Mutating a minibinder against a DUF4288 protein

The target is a DUF4288 domain-containing protein from Xanthomonadales, possibly just one domain of it: MNNFIFHTYMVGRYYPEREDVWEENIRIYKAVSLEAARSRAMVDATADEIVYQTADGYELSWKVYSISLIKELIDDALDGVEVFSRSLLNNEAKSLQRKIEP

The starting design is a helical minibinder of 91 residues: MFEGYSEALRERLEQLKEEFEENVEKLDRIAEENGWSEELYEELVALNAEYFYLGVKVVVELYGEEFDEEKMAEILEEEIAEYVEEFFARQ

Predicted complex (target, then binder):
């Protein structure tokens, strides 16, 4: 088995409308194939989706925006471990997505 | 590391740095619990540093300031080496 490192963007959208908020993380998956690891990454990201009421009267809905493979590691690593997490302002996330996404 | 930038820009950059430091502390705990090799630890610290670098670059550019890529890369390379050395000295 190999270790697959996945990056996830989560986007938080408000109702009534407000500027989007973002979370990103990096997780390691031990799997027999890239396809199996991607499936697990999507399952975990989907499990993080949540809707709740903010203290100031908004509904905030967190949804998976994207998952992407960063790299494959041959050495043993922990399955399902989050090794990076960061909150971003909307303009920061959009700027990073332009620099990272082709 | 952020000398010369405006107060507002430095404040945001320090928040990114605090998150980076928290991520490395988490990585230390994971590495300890699982007995990671030095090579694996360094690779994942370097990955964290790469994402921190990109975040700083984007934020600096959004504030209309110049980002010194070579200086920042040198600083982070030295920090990665220090994190690795200190972690494995404790093992």
């Amino acid at each position: 088995m190999n270790n697959f490192i996945f990056h996830t963007y989560m986007v938080g959208r408000y109702y009534p409308e407000r500027e989007d908020v973002w979370e990103e993380n990096i997780r390691i998956y031990k799997a027999v194939s890239l396809e199996a690891a991607r499936s697990r990454a999507m399952v975990d990201a989907t499990a993080d989706e949540i809707v709740y009421q903010t203290a100031d009267g908004y509904e905030l809905s967190w949804k998976v925006y994207s998952i992407s493979l960063i790299k494959e590691l041959i050495d043993d690593a922990l399955d399902g471990v989050e090794v990076f997490s960061r909150s971003l302002l909307n303009n920061e996330a959009k700027s990073l997505q332009r620099k990272i996404e082709p | 590391m952020f000398e010369g930038y405006s107060e507002a820009l430095r404040e945001r950059l320090e928040q990114l740095k605090e998150e980076f430091e928290e991520n490395v502390e988490k990585l230390d705990r994971i590495a300890e619990e699982n007995g990671w090799s030095e090579e694996l630890y360094e690779e994942l610290v370097a990955l964290n540093a790469e994402y921190f670098y990109l975040g700083v670059k984007v934020v600096v550019e959004l504030y209309g300031e110049e980002f010194d890529e070579e200086k920042m890369a040198e600083i982070l390379e030295e920090e990665i080496a220090e994190y690795v050395e200190e972690f494995f000295a404790r093992q």

The site centers on the target's strands, including I5, H7, I26, I28, I70 and the stretch from V81 to L88. It extends to a loop around A77 and a helix bearing E92 and L96, and the binder meets it with its first two helices. All structures and outcomes here come from calculation, and none has been measured. Each candidate is compared with the parent sequence, the best design up to that point.

1. What does N23I/F52A do to the starting design? Prediction: Binding is much weaker. In the parent, binder N23 lies against target F84 and hydrogen-bonds to the backbone of target S85, while binder F52 only grazes target R86. Isoleucine has no polar group for that bond, but the candidate cannot be placed reliably and either mutation could be responsible.

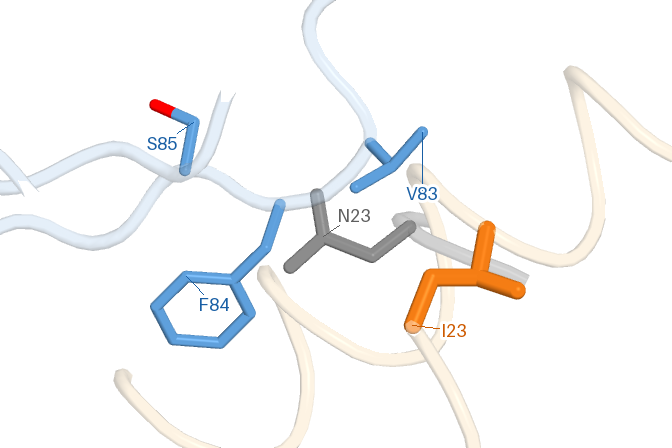
N23I overlaid on the parent's pose near target V83, F84 and S85, with the old side chain gray, the new one orange and target residues blue. Throughout, dashed lines are the polar contacts of just the one model drawn; the text goes by what most predictions agree on, which may be fewer bonds.

2. How does the charge reversal E25R fare? Prediction: Affinity increases. Neither glutamate nor arginine at this position in the binder's first helix keeps a steady contact with the target, so the contacts do not explain the gain. E25R joins the parent sequence.

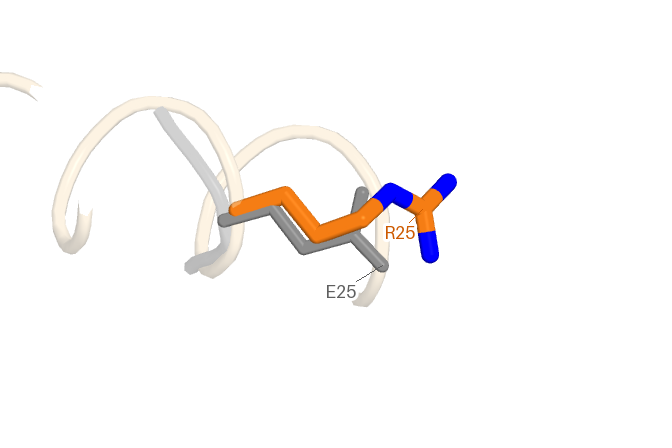
E25R, with no target residue near enough to draw.

3. What happens with R12F/L44A? Prediction: The calculation strongly disfavors the pair. Binder R12 forms a salt bridge with target E92 and a hydrogen bond to the backbone of target S87, and binder L44 rests on target I28. Phenylalanine can make neither polar link, and alanine offers little nonpolar surface. Both changes may hurt, but no dependable pose emerges.

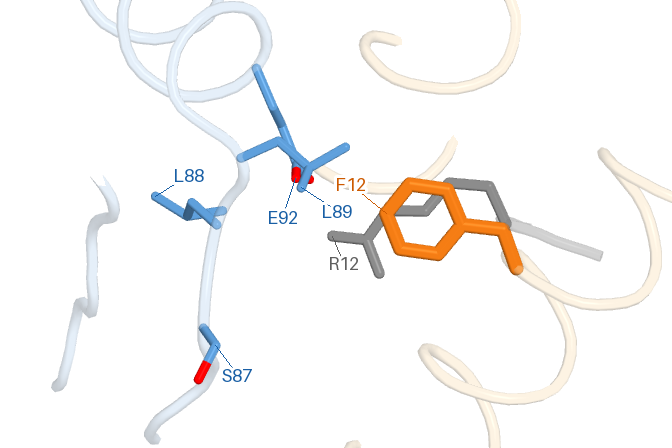
R12F beside target S87, L88, L89 and E92.

4. What is the effect of L27F? Prediction: Binding is reduced. Leucine and phenylalanine both pack against target V83 from the binder's first helix. The larger, flat ring finds no new partner and may fit this spot less well.

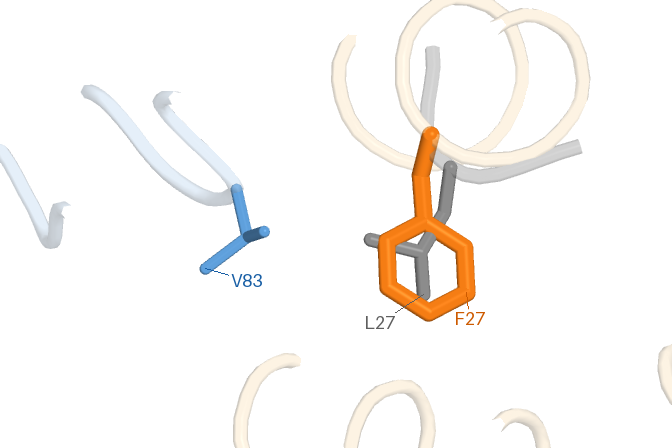
L27F beside target V83.

5. How does N23M compare with the parent? Prediction: Affinity decreases sharply. The candidate has no reliable pose, and this time only binder position 23 changes. Like isoleucine, methionine cannot replace the amide's hydrogen bond to the backbone of target S85, which suggests that nonpolar contact with target F84 is not enough here.

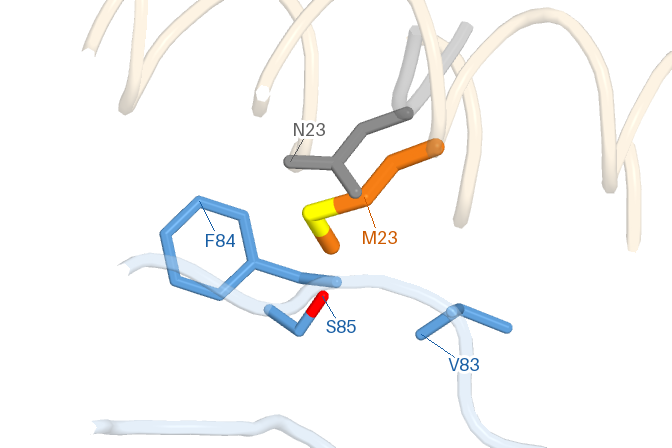
N23M overlaid on the parent's pose near target V83, F84 and S85.

6. What about L47M, in the second helix? Prediction: The candidate binds worse. Binder residue 47 touches target I5 and I26 before and after, so the contacts give no clear reason. Branched leucine may suit these isoleucines better than the more flexible methionine.

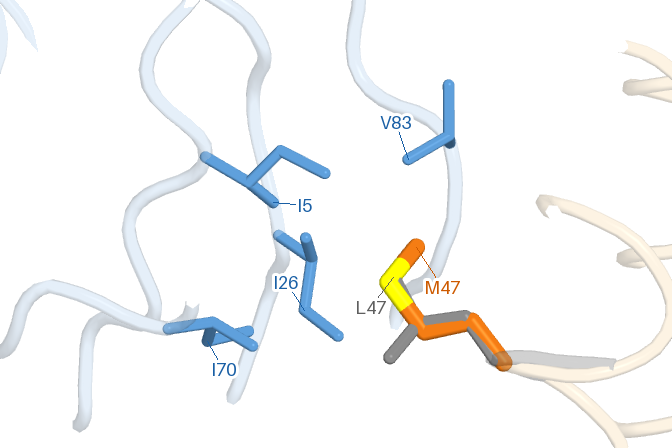
L47M among target I5, I26, I70 and V83.

7. How does the binder respond to L44V? Prediction: Binding is far weaker. Binder L44 reaches target I28, whereas the shorter valine touches target V83 instead. Binder L40 gains contact with target A77, and binder L47 with target I70, without making up the loss. Leucine's reach probably matters, which also fits the earlier candidate carrying L44A.

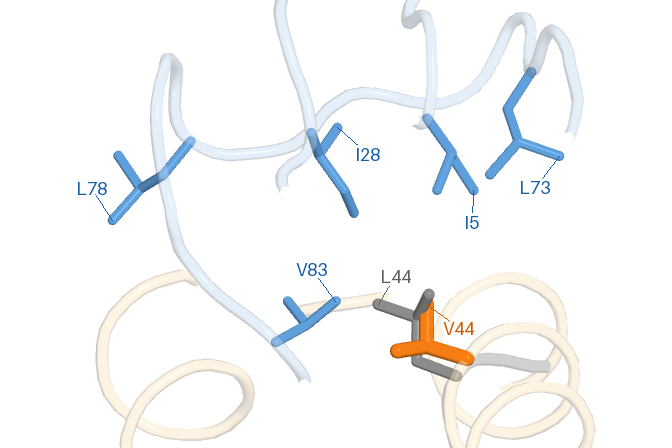
L44V among target I5, I28, L73, L78 and V83.

8. What follows from E19D? Prediction: Affinity decreases greatly. Binder E19 lies along target R86 and hydrogen-bonds to the backbone of target S87, while the aspartate candidate has no trustworthy pose. The charge is the same and the side chain is one carbon shorter, so length is the likely issue.

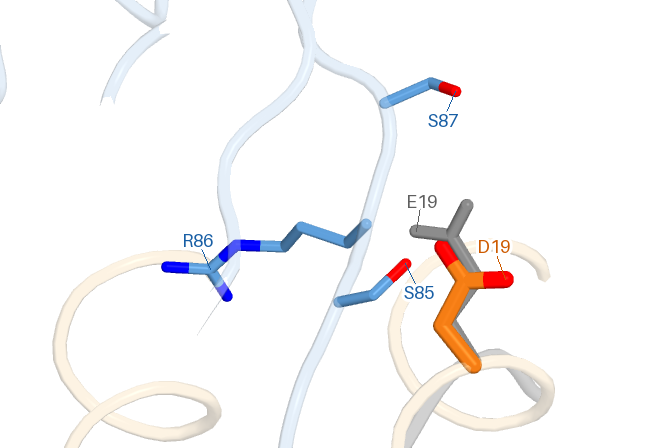
E19D beside target S85, R86 and S87.

9. What does L16F/E38R do? Prediction: Binding is improved. Binder L16 only brushes target R86, but F16 packs against both R86 and L88 of the target. Binder residue 38 has no lasting contact in either form, and binder L40 picks up target A77. The ring's broader surface is a plausible cause, though the mutations are not tested separately. Both enter the parent sequence.

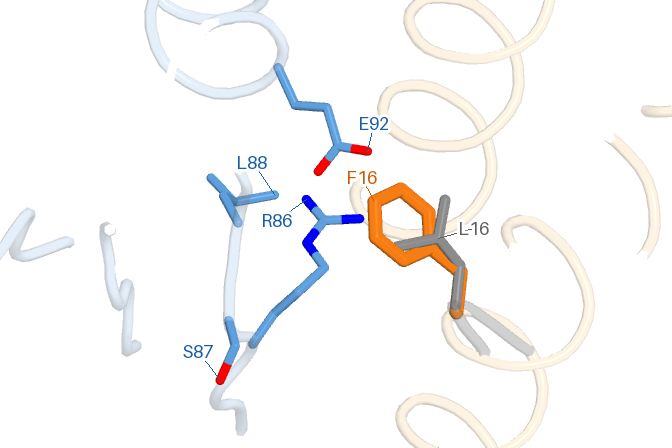
L16F near target R86, S87, L88 and E92.

10. How does E19Q/A89S fare? Prediction: The calculation favors it. Binder Q19 keeps the contact with target R86, adds one with target S85, and moves its hydrogen bond from the backbone of S87 to that of S85. Binder K26 gains a bond to the backbone of target E82, while binder residue 89, in the third helix, has no steady target contact either way. Glutamine keeps glutamate's length and can donate a hydrogen bond, which may suit a strand's backbone, but its share of the gain is uncertain. Both mutations are carried forward.

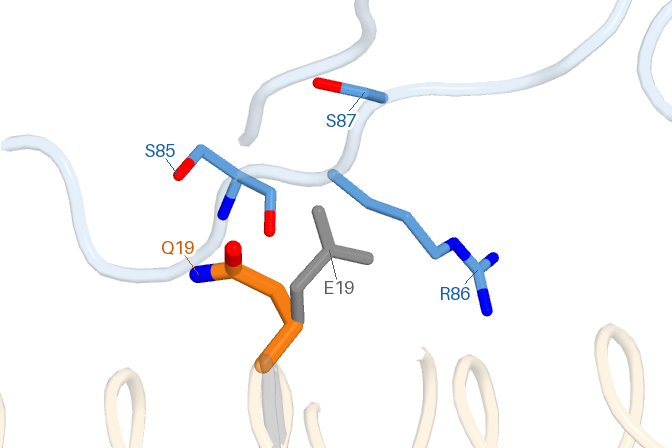
E19Q beside target S85, R86 and S87.

11. What is the effect of E43D? Prediction: Binding is weaker. Binder E43 forms a salt bridge with target K71 and leans on target L73. Aspartate loses both contacts and sits near target D75, so the shorter side chain appears to trade attraction for repulsion.

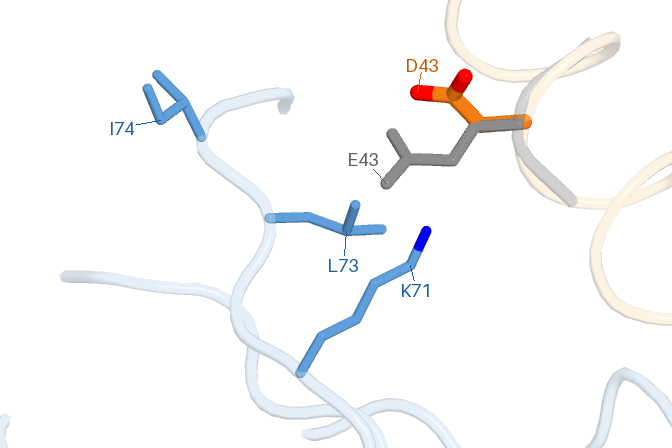
E43D near target K71, L73 and I74.

12. What happens with L27V/L40F? Prediction: The candidate binds much worse. Binder V27 scarcely reaches target V83, which leucine packs against. At binder position 40, phenylalanine exchanges target D76 for L73 and D75 while keeping A77. Binder K26 loses its bond to the backbone of target E82 and touches target V83, and binder W36 meets target I28. Looser packing at 27 or extra bulk against the loop could each contribute.

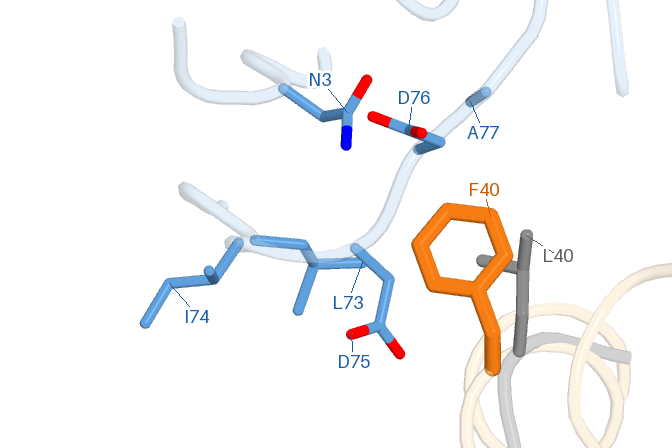
L40F near target N3 and the stretch from L73 to A77.

13. How does Y51P/E61P compare? Prediction: Binding is greatly reduced. Binder Y51 spans target H7, I26, I70 and F84. Proline retains only F84 and the backbone hydrogen bond to target R86, and binder residue 61 has no steady contact before or after. Binder Q19 also stops packing on target S85, and binder K26 loses its bond to the target backbone. Beyond the missing ring, the prolines may distort the second helix.

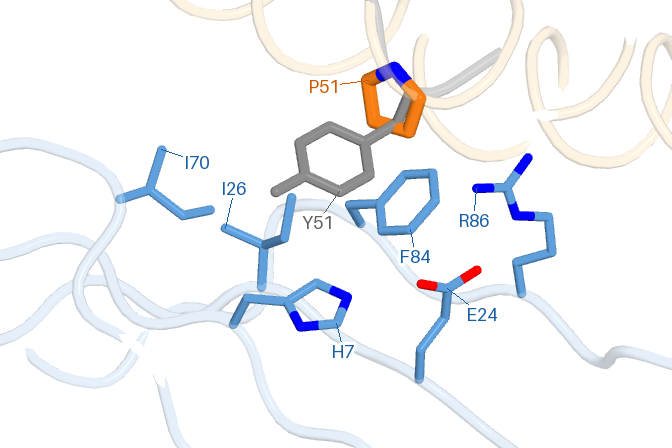
Y51P among target H7, E24, I26, I70, F84 and R86.

14. What does F16L/V58A do? Prediction: Binding is essentially unchanged. Binder L16 again only skims target R86, giving up target L88, and binder A58 keeps target L96 but loses S95. Binder L62 now touches target S95, and binder Q19 trades packing on target S85 for a bond to the backbone of S87. These shifts may compensate, and the result cautions against crediting F16 alone for the earlier gain. The parent keeps F16 and V58.

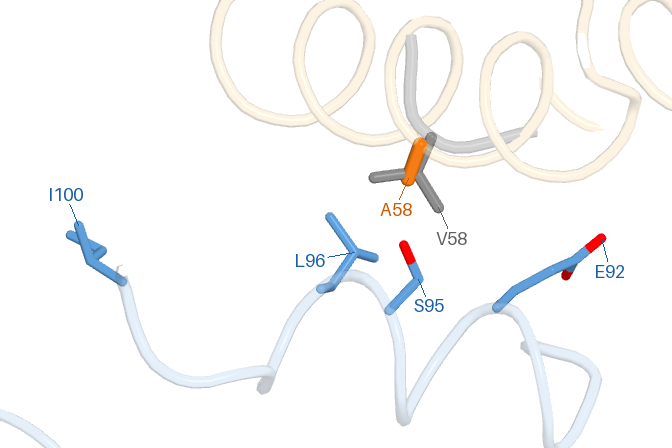
V58A near target E92, S95, L96 and I100.

15. What about N48H/G55I? Prediction: Affinity decreases steeply. Binder N48 hydrogen-bonds to the backbone of target V83 and rests on target F84, while binder G55 lies just within reach of target R86 and L96. Both replacements are larger and could crowd the interface, but the pose is too uncertain to show this, and their effects cannot be separated.

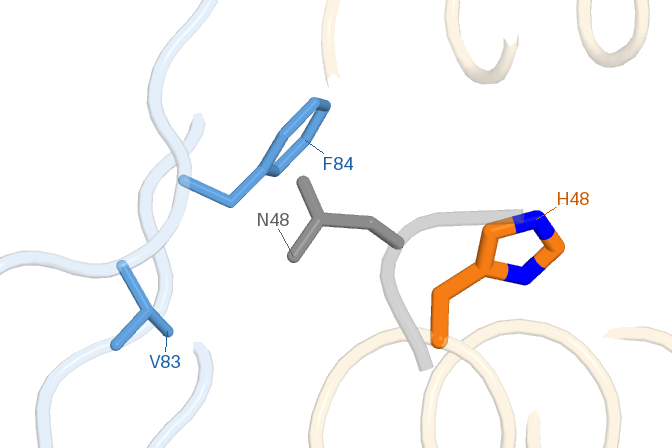
N48H beside target V83 and F84.

16. How does L54M/E61Y fare? Prediction: Affinity stays about the same. Methionine loosens the contact that binder L54 makes with target L96, while tyrosine reaches target I100 from a position that had no steady partner. Binder E43 adds packing on target K71, and binder K57 on target P102. Gains and losses may cancel, and neither mutation is kept.

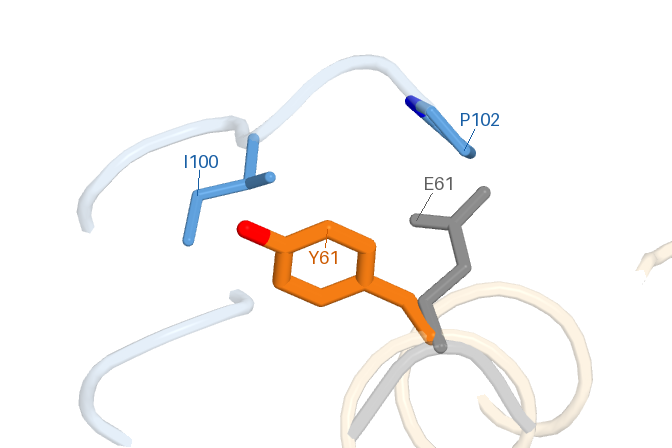
E61Y near target I100 and P102.

17. What is the effect of Y51V? Prediction: The calculation disfavors it. Like proline, binder V51 keeps target F84 and the backbone bond to target R86 but loses H7, I26 and I70. Binder Q19 swaps packing on target S85 for a bond to the backbone of S87, and binder K26 loses its backbone bond to target E82. This single mutation suggests that tyrosine's large ring is useful for covering the strands.

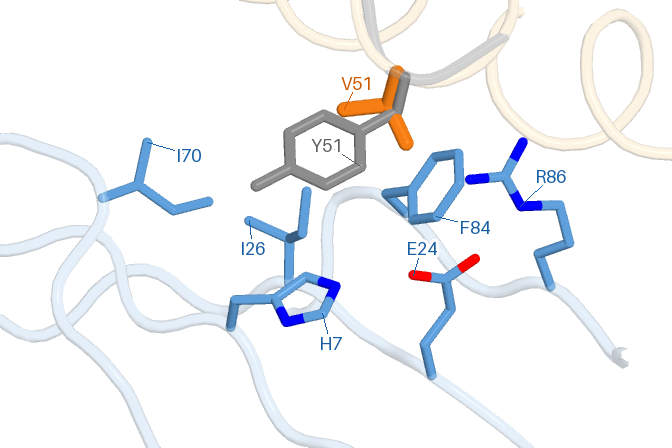
Y51V among target H7, E24, I26, I70, F84 and R86.

The best design overall is candidate 10, carrying L16F/E19Q/E25R/E38R/A89S. It has a confidently modelled interface and is predicted to bind far better than the starting design: MFEGYSEALRERLEQFKEQFEENVRKLDRIAEENGWSRELYEELVALNAEYFYLGVKVVVELYGEEFDEEKMAEILEEEIAEYVEEFFSRQ

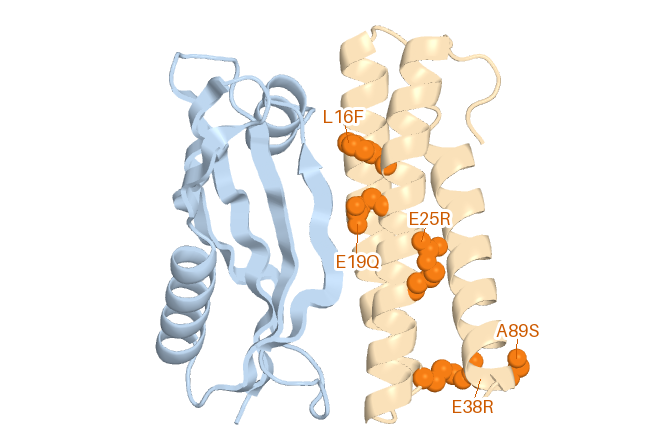
The final complex, with the target pale blue, the binder pale orange and side chains that differ from the start as orange spheres.

What does this target want from a binder? The predictions favor a nonpolar core fitted to its strands: binder L27 on target V83, L44 on I28, L47 on I5 and I26, and the Y51 ring across H7, I26, I70 and F84. Being hydrophobic is not sufficient, since L27F, L44V, L47M and Y51V each weaken predicted binding.

Along the target strand from V83 to S87, they favor polar side chains that reach the backbone: asparagine at binder position 23 and glutamine or glutamate at 19. At the rim, binder E43 needs its length to pair with target K71. Binder N48, bonded to the backbone of target V83, and binder R12, paired with target E92, also look worth keeping, although each is changed only alongside another mutation.

Binder positions 16, 54, 58 and 61 appear more tolerant in the pairs tested, and E25R shows that a predicted gain can arise without direct contact. The calculation argues against nonpolar residues at binder position 23 and against shortening 19, 43, 44 or 51. With less certainty, it also argues against prolines in the second helix and added bulk at 40, 48 or 55.